Notebook on a two-helix minibinder against an HTH deoR-type domain protein

The target is an HTH deoR-type domain-containing protein from the Patescibacteria group, and the chain used here may be only one domain of it. Helix-turn-helix domains are best known for binding DNA.

Target sequence: MLRVKKELEKETISPDTALQEHHQKIIDYIKEKGYITDKEYSKLTERAKPTRNLDFNKLIDFGIIEKIGKGKATYYKLKKST

The binder is a minibinder of 68 residues, and its contacts come from two helices.

Starting binder sequence: DKEAIKFLKKFMDDFDNFMASLIDSAKELLRGMSESIIRSVLSYFYNFHDYIMNILEKILKILKKLAQ

Predicted structure:
Amino acid sequence: MLRVKKELEKETISPDTALQEHHQKIIDYIKEKGYITDKEYSKLTERAKPTRNLDFNKLIDFGIIEKIGKGKATYYKLKKST
Amino acid sequence: DKEAIKFLKKFMDDFDNFMASLIDSAKELLRGMSESIIRSVLSYFYNFHDYIMNILEKILKILKKLAQ
Repeated sequence: MLRVKKELEKETISPDTALQEHHQKIIDYIKEKGYITDKEYSKLTERAKPTRNLDFNKLIDFGIIEKIGKGKATYYKLKKST
Repeated sequence: DKEAIKFLKKFMDDFDNFMASLIDSAKELLRGMSESIIRSVLSYFYNFHDYIMNILEKILKILKKLAQ
């Protein structure tokens, strides 16, 4: 049932709530490594830097990840549990 | 061709910057409202950006394939 539900959600996700494949790449990387930087994300996608910044900002504004650090020391982690 | 690819990439960068500015402006305009209202409005802006970018990325992919 979980596998069928996942496939149905993938096919029926509306634009107003859906995360794109590139957002999922960010989340999966953090789940494996504990954090991500823009440098690491740039290796996972062909998207340009302004686009990658919006990818992070969507996840931040939706409460999924948090931005830590400043300038070149900036990295992203999964937001602690709700 | 290569010029079409360059033009499309430039447009996509400009669109990204425009949408980022629009979202920042929306956040400022919505200051003081509930988080649920702010998130609902922002989701329309982010989803619009995703929708347009999905189309532009498909076009870019086709152009790159034709330029091989």

The structures and the binding effects are all computed, not measured, and any of them may be wrong.

In the starting pose, helix 1 of the binder places D16 against P50, T51 and L54 of the target, with hydrogen bonds to T51, and K27 in a salt bridge with target D61. Helix 2 supplies most of the rest. Binder Y46 is the busiest residue, lying against target N57, K58, D61 and F62 and hydrogen bonding to D61 and to the backbone of N57. Around it, R39 and S43 rest on target F62, L42 on D61 and H49 on L54, while N47 hydrogen bonds to the backbone of target D16. Further along, D50 pairs with target K58 and touches Q20, N54 hydrogen bonds to Q20, and E57 pairs with R47. This is the first working design.

Following L to P at position 42, N to L at position 47 and D to W at position 50, the binder–target complex shows severely impaired binding, by prediction. All three residues sit on helix 2 and touch the target: L42 at D61, N47 at the backbone of D16, D50 at Q20 and K58. The model gives no trustworthy pose for the mutant, so the new contacts are unknown. Proline tends to disturb a helix, which may contribute, but the three mutations cannot be separated. The working design is kept.

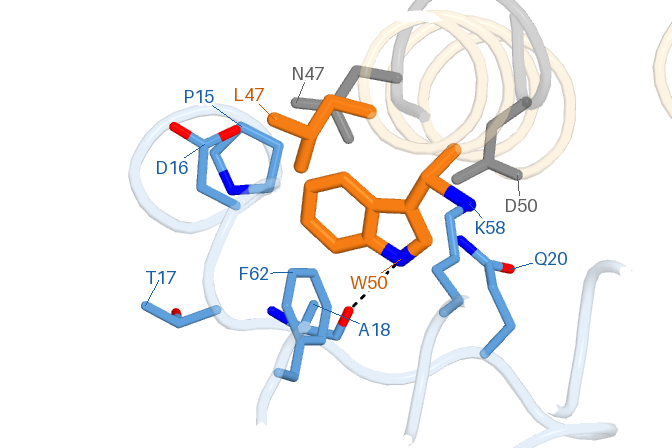
Close-up of D to W at position 50 and N to L at position 47, with the old side chains in gray, the new ones in orange and target residues, including D16, Q20 and K58, in blue. Throughout, dashed lines are the polar contacts of just the one model drawn; only those that persist from model to model count as bonds in the text.

Judged against the working design, M to I at position 53 confers improved predicted binding to the target. M53, on helix 2, only grazes target T51; I53 grazes both T51 and R47. Both side chains are nonpolar, and the extra touch is small, so the contacts explain little of the gain. I53 is carried forward.

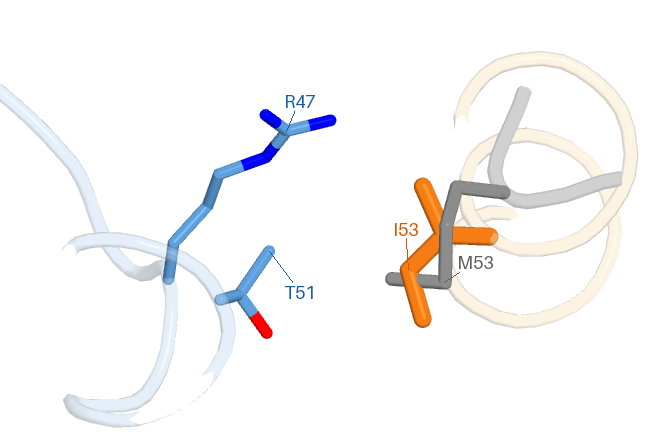
Close-up of M to I at position 53, with target R47 and T51.

With F to L at position 45, predicted binding comes out about equal to that of the working design. Neither side chain has a lasting contact with the target, which probably explains the small effect. Nearby L42 does lose its contact with target D61, at no clear predicted cost. The mutation is not adopted, and F45 remains.

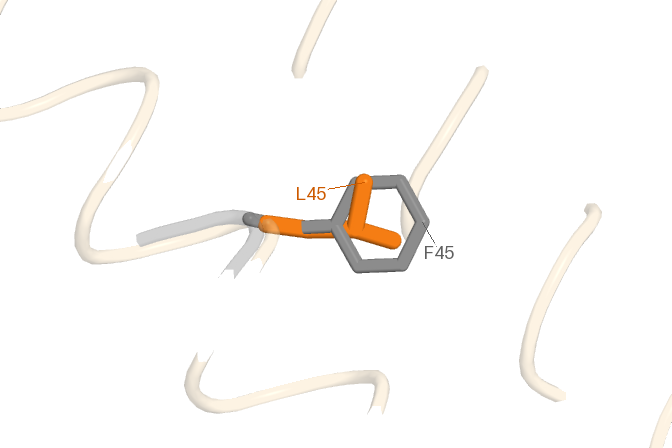
Close-up of F to L at position 45, where no target residue is close enough to be drawn.

In silico, the affinity of the K to E variant at position 27 declines sharply relative to the working design. K27, on helix 1, forms a salt bridge with target D61. The mutant has no reliable pose, but the likely reason is charge: glutamate cannot form that pair, and would be repelled by D61 if it stayed nearby. K27 is retained.

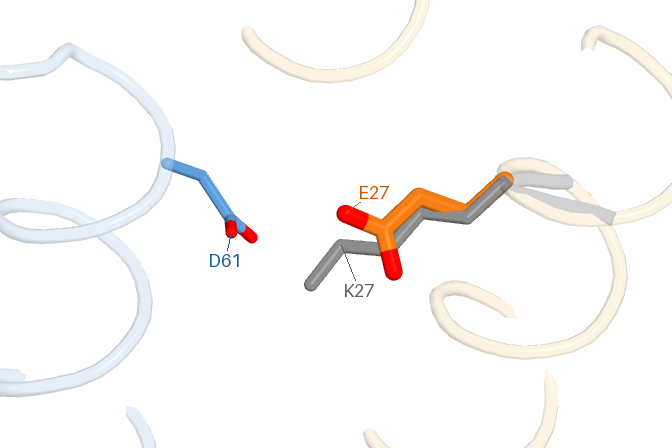
Close-up of K to E at position 27, laid onto the earlier design's pose, with target D61.

If N to F at position 17, L to Y at position 42 and N to D at position 54 are applied to the binder together, binding will go down, according to the model. The contacts do not show why. F17 sits more firmly on target P50 than N17 does, and Y42 adds F62 and a hydrogen bond to the backbone of D61. D54 keeps its hydrogen bond to Q20 and exchanges the one to R47 for a salt bridge. Richer contacts on paper do not bring stronger predicted binding here, and the blame cannot be divided among the three. None is kept.

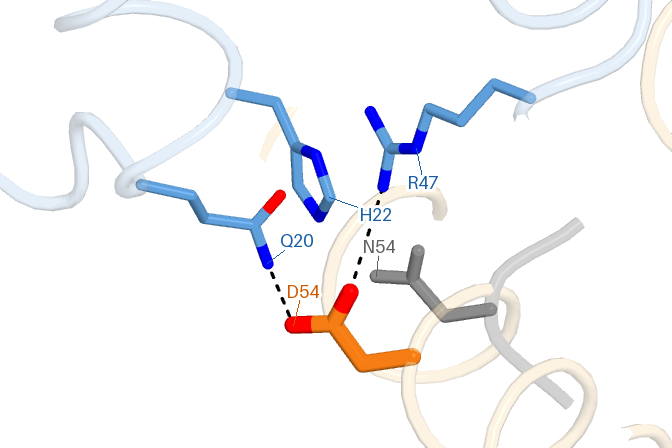
Close-up of N to D at position 54 in the triple mutant, with target Q20, H22 and R47.

Following N to S at position 17, Y to R at position 44 and E to P at position 57, the modelled complex shows heavily impaired binding. N17 only brushes target P50, and Y44 has no lasting contact. E57 is the more engaged residue, lying against target R47 and forming a salt bridge with it. Proline carries no charge to hold R47, a plausible part of the loss, though the mutant's pose is unreliable and the mutations come as a set. The working design stands.

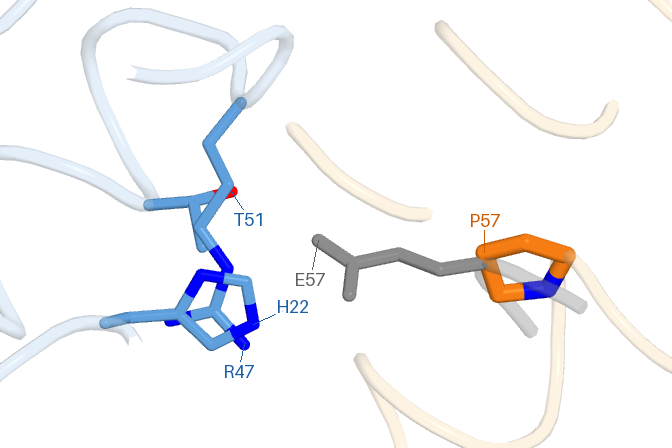
Close-up of E to P at position 57, laid onto the earlier design's pose, with target H22, R47 and T51.

Judged against the working design, D to E at position 16, N to I at position 17 and K to P at position 27 together confer far weaker predicted binding. All are on helix 1. D16 holds target P50, T51 and L54, and K27 pairs with D61. Glutamate keeps the charge of D16 but is longer, while proline removes the charge of K27; the latter may matter more, but no trustworthy pose is available to settle it. All three are dropped.

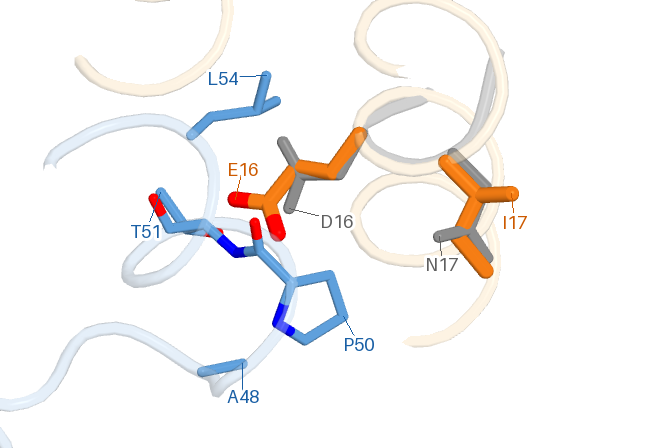
Close-up of D to E at position 16 and N to I at position 17, laid onto the earlier design's pose, with target A48, P50, T51 and L54.

With D to E at position 13, D to H at position 16 and Y to H at position 44, predicted binding comes out much weaker than for the working design. H16 still lies against target P50 and L54 and hydrogen bonds to the backbone of P50, but both hydrogen bonds to T51 are gone. E13 keeps a light touch on P50 and loses the one on A48, and position 44 stays out of contact. Losing the bonds to T51 is a likely factor, not an isolated one. The working design does not change.

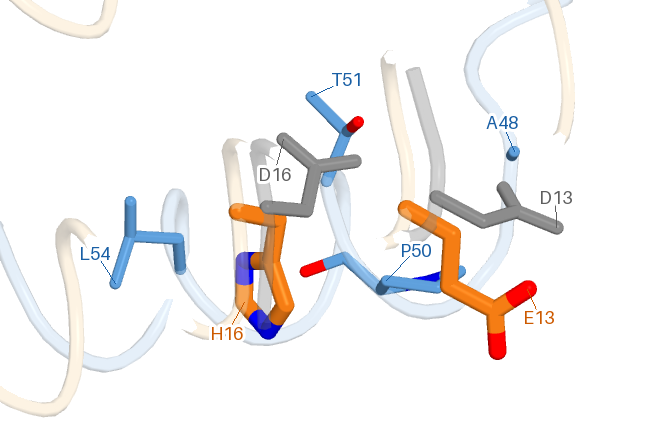
Close-up of D to H at position 16 and D to E at position 13, with target A48, P50, T51 and L54.

In silico, the affinity of the variant with K to R at position 27 and Y to E at position 46 falls far below that of the working design. Arginine preserves the positive charge that faces target D61. Glutamate, by contrast, replaces the aromatic ring that covers target N57, K58, D61 and F62, and brings a negative charge near D61. That makes Y46E the likelier cause, but the pair is not separated and its pose is unreliable. K27 and Y46 both stay.

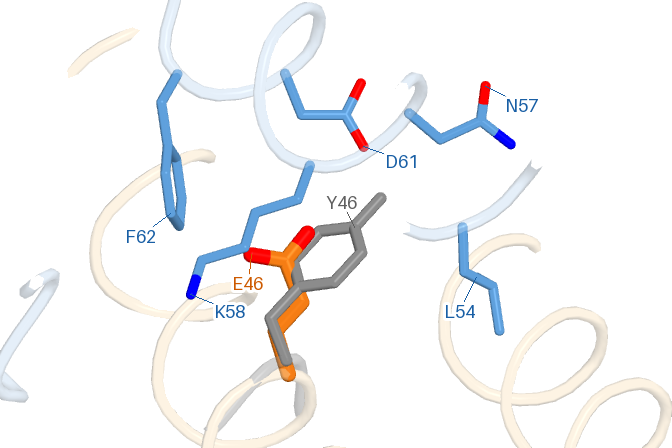
Close-up of Y to E at position 46, laid onto the earlier design's pose, with target L54, N57, K58, D61 and F62.

If I to A at position 23 and Y to R at position 46 are applied to the binder, binding will go down steeply, the model predicts. I23, on helix 1, only grazes target L54 and D61, whereas Y46 is central to the interface. Arginine lacks the aromatic ring of Y46, which probably matters, though the smaller A23 may add to the loss. There is no dependable pose to check. Neither mutation is kept.

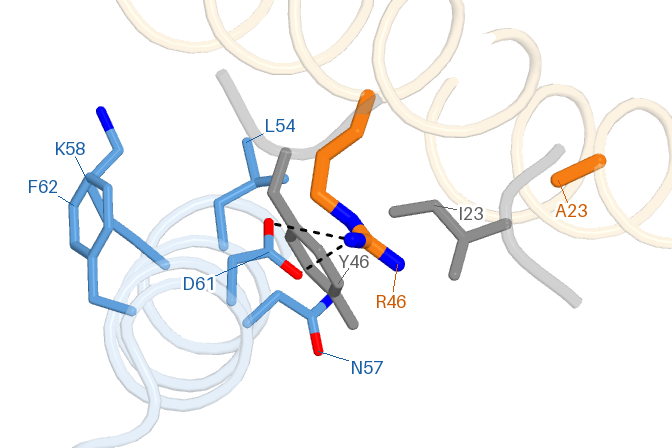
Close-up of Y to R at position 46 and I to A at position 23, with target L54, N57, K58, D61 and F62.

Following F to D at position 7, R to K at position 39 and S to A at position 43, the complex shows improved predicted binding. K39 and A43 both still rest on target F62, as R39 and S43 do, and position 7 has no lasting target contact before or after. K39 also keeps the positive charge. The contacts therefore show what is preserved, not where the gain comes from, and no single mutation can be credited. All three enter the working design.

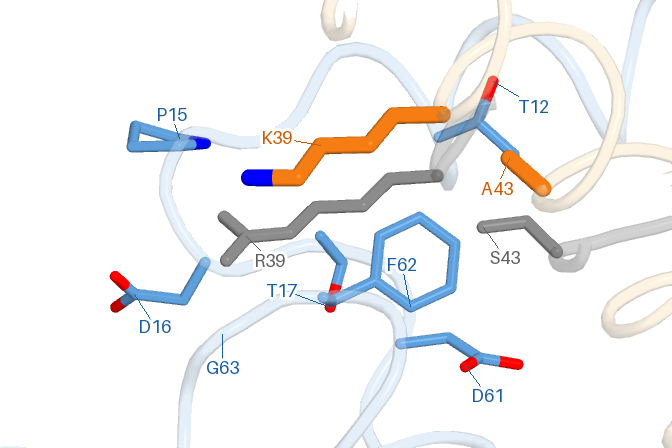
Close-up of R to K at position 39 and S to A at position 43, with target residues including D16, T17, D61 and F62.

Judged against the working design, D to H at position 50 confers diminished predicted binding to the target. D50 forms a salt bridge with target K58 and touches Q20. H50 still lies against K58 but loses Q20 and the salt bridge. The loss of a negative charge opposite a lysine is the probable reason. D50 is kept.

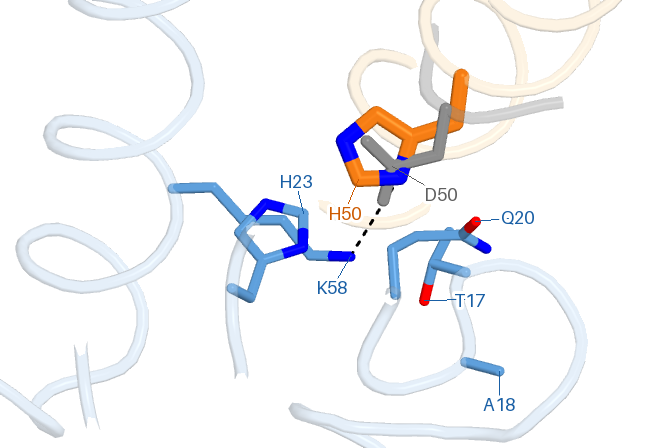
Close-up of D to H at position 50, with target residues including Q20, H23 and K58.

With D to V at position 13 and H to S at position 49, binding comes out far weaker than for the working design, again by prediction. V13 touches target P50 more lightly than D13 does, and the small S49 only skims L54, where H49 makes fuller contact. Reduced contact at two places fits the result, but the shares are unknown. Both mutations are dropped.

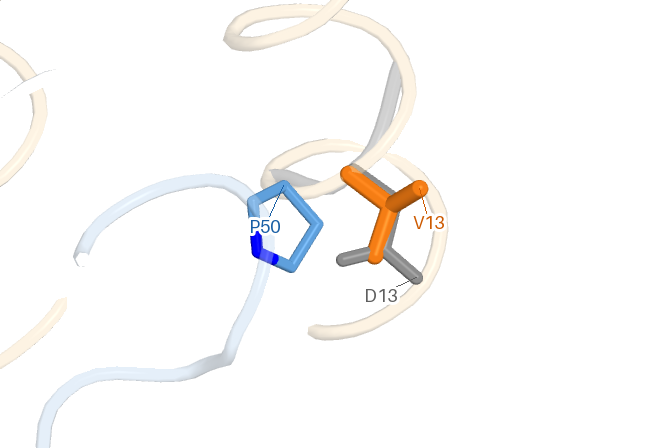
Close-up of D to V at position 13, the old binder laid onto the new pose, with target P50.

In silico, the affinity of the N to V variant at position 47 declines severely relative to the working design. In this pose N47 has only light contact with target A18 and K58, and V47 has no lasting contact at all. Binder N54 also loses its hydrogen bond to target R47. Valine cannot hydrogen bond through its side chain, a likely handicap at this polar spot, though the drop is larger than these light contacts suggest. N47 stays.

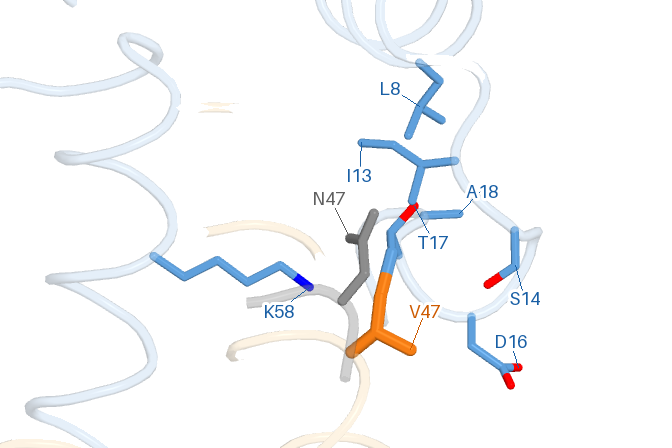
Close-up of N to V at position 47, with target residues including D16, T17, A18 and K58.

If A to W at position 20 and D to S at position 50 are applied to the binder, binding will go down by a wide margin, the model predicts. A20, on helix 1, just reaches target L54, and tryptophan is far bulkier. S50 has no charge to pair with target K58. Either change could hurt, and without a reliable pose they cannot be told apart. The working design remains.

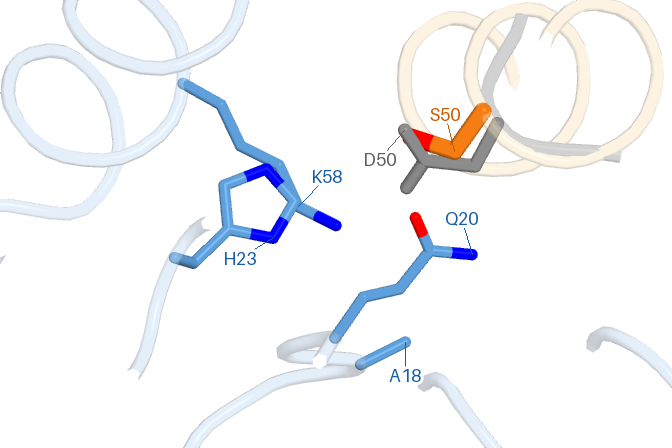
Close-up of D to S at position 50, laid onto the earlier design's pose, with target A18, Q20, H23 and K58.

Following N to D at position 54, now on its own, the complex shows impaired predicted binding. The hydrogen bond to target Q20 persists, and a salt bridge with R47 replaces the hydrogen bond there. That looks like a fair exchange, so the contacts do not explain the loss. The result does suggest that D54 contributes to the earlier triple mutant's decline, while leaving F17 and Y42 unjudged. N54 is kept.

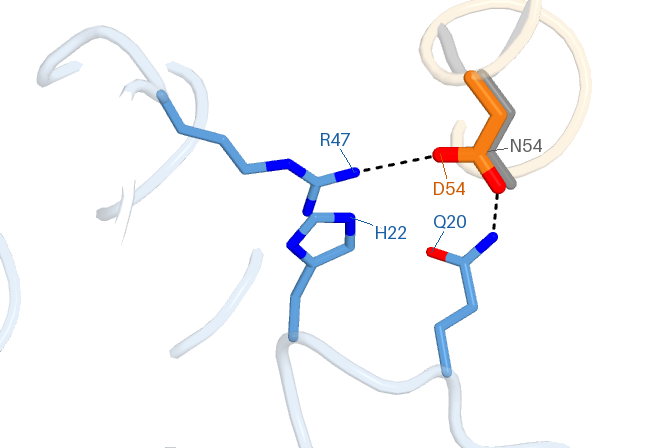
Close-up of N to D at position 54 as a single mutation, with target Q20, H22 and R47.

Judged against the working design, Y to V at position 46 and N to S at position 47 confer far weaker predicted binding. Valine has neither the aromatic ring nor the hydroxyl with which Y46 engages target N57, K58, D61 and F62. Serine is polar like N47 but smaller. The loss of the tyrosine is a reasonable suspect, but the pose is unreliable and the two mutations come together. Both are rejected.

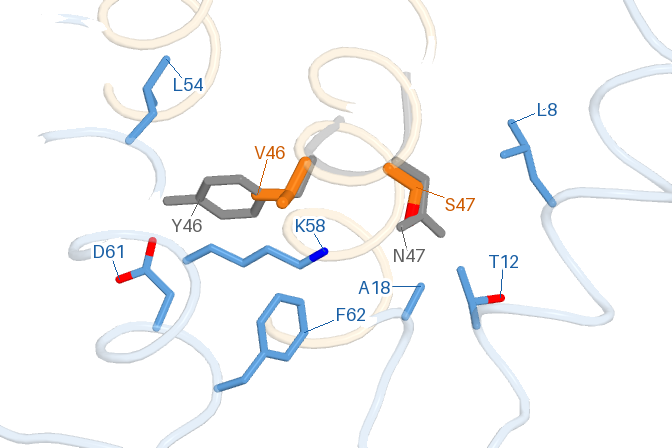
Close-up of Y to V at position 46 and N to S at position 47, laid onto the earlier design's pose, with target residues including A18, K58, D61 and F62.

With I to V at position 5 and D to N at position 24, predicted binding comes out stronger than for the working design. Both residues are on helix 1, and neither has a lasting target contact before or after. The contacts offer no explanation, and the pair cannot be split. Both mutations are adopted.

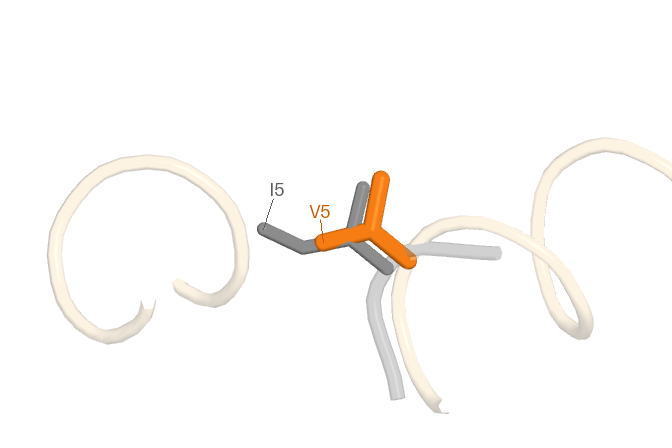
Close-up of I to V at position 5, where no target residue is close enough to be drawn.

This last mutant is the best design overall, with predicted binding much stronger than the start's. It carries V5, D7, N24, K39, A43 and I53.

Final binder sequence: DKEAVKDLKKFMDDFDNFMASLINSAKELLRGMSESIIKSVLAYFYNFHDYIINILEKILKILKKLAQ

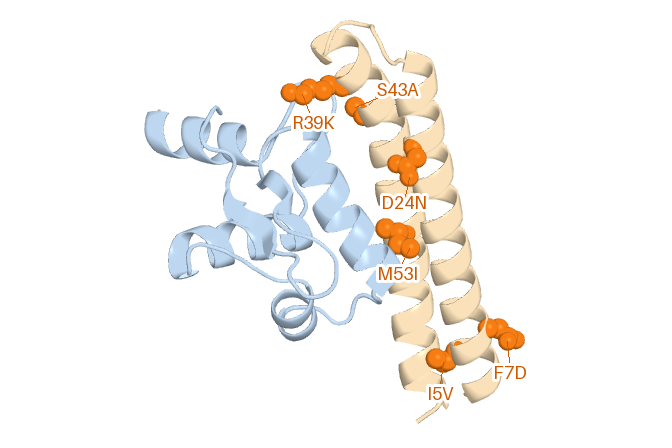
The whole final complex, with the target in pale blue, the binder in pale orange and the side chains that differ from the start as orange spheres.

Its modelled interface keeps the main contacts of the start. Binder A43 now also reaches target D16 and T17, S40 hydrogen bonds to D16, and N47 hydrogen bonds to T17 and to the backbone of D16.

The predictions favor a binder that meets this target's charges with opposite ones. Position 27 wants a positive side chain facing target D61: glutamate alone is costly there, proline fails in company, and arginine is untested without a damaging partner. Position 50 wants a negative one facing K58, since histidine alone weakens binding and tryptophan and serine fail within groups. E57 appears to do similar work at R47, on thinner evidence.

Position 46 favors tyrosine, whose ring and hydroxyl serve the patch formed by N57, K58, D61 and F62. Glutamate, arginine and valine all fare badly there, though never alone. Position 47 favors asparagine: valine alone is very costly, and leucine and serine fail in combinations. Position 54 also prefers asparagine, even though aspartate gains a salt bridge. On helix 1, aspartate at position 16 suits P50, T51 and L54, with both replacements tested only in groups; D13 and, on helix 2, H49 seem worth keeping on similar terms.

Lysine at position 39 and alanine at position 43 are compatible with F62, and isoleucine is favored at position 53. What to avoid is reversed or missing charge opposite D61 and K58, loss of the tyrosine, and proline within the helices, the last always seen alongside other changes. Some gains come with mutations that never touch the target, so contacts alone do not account for everything the model rewards.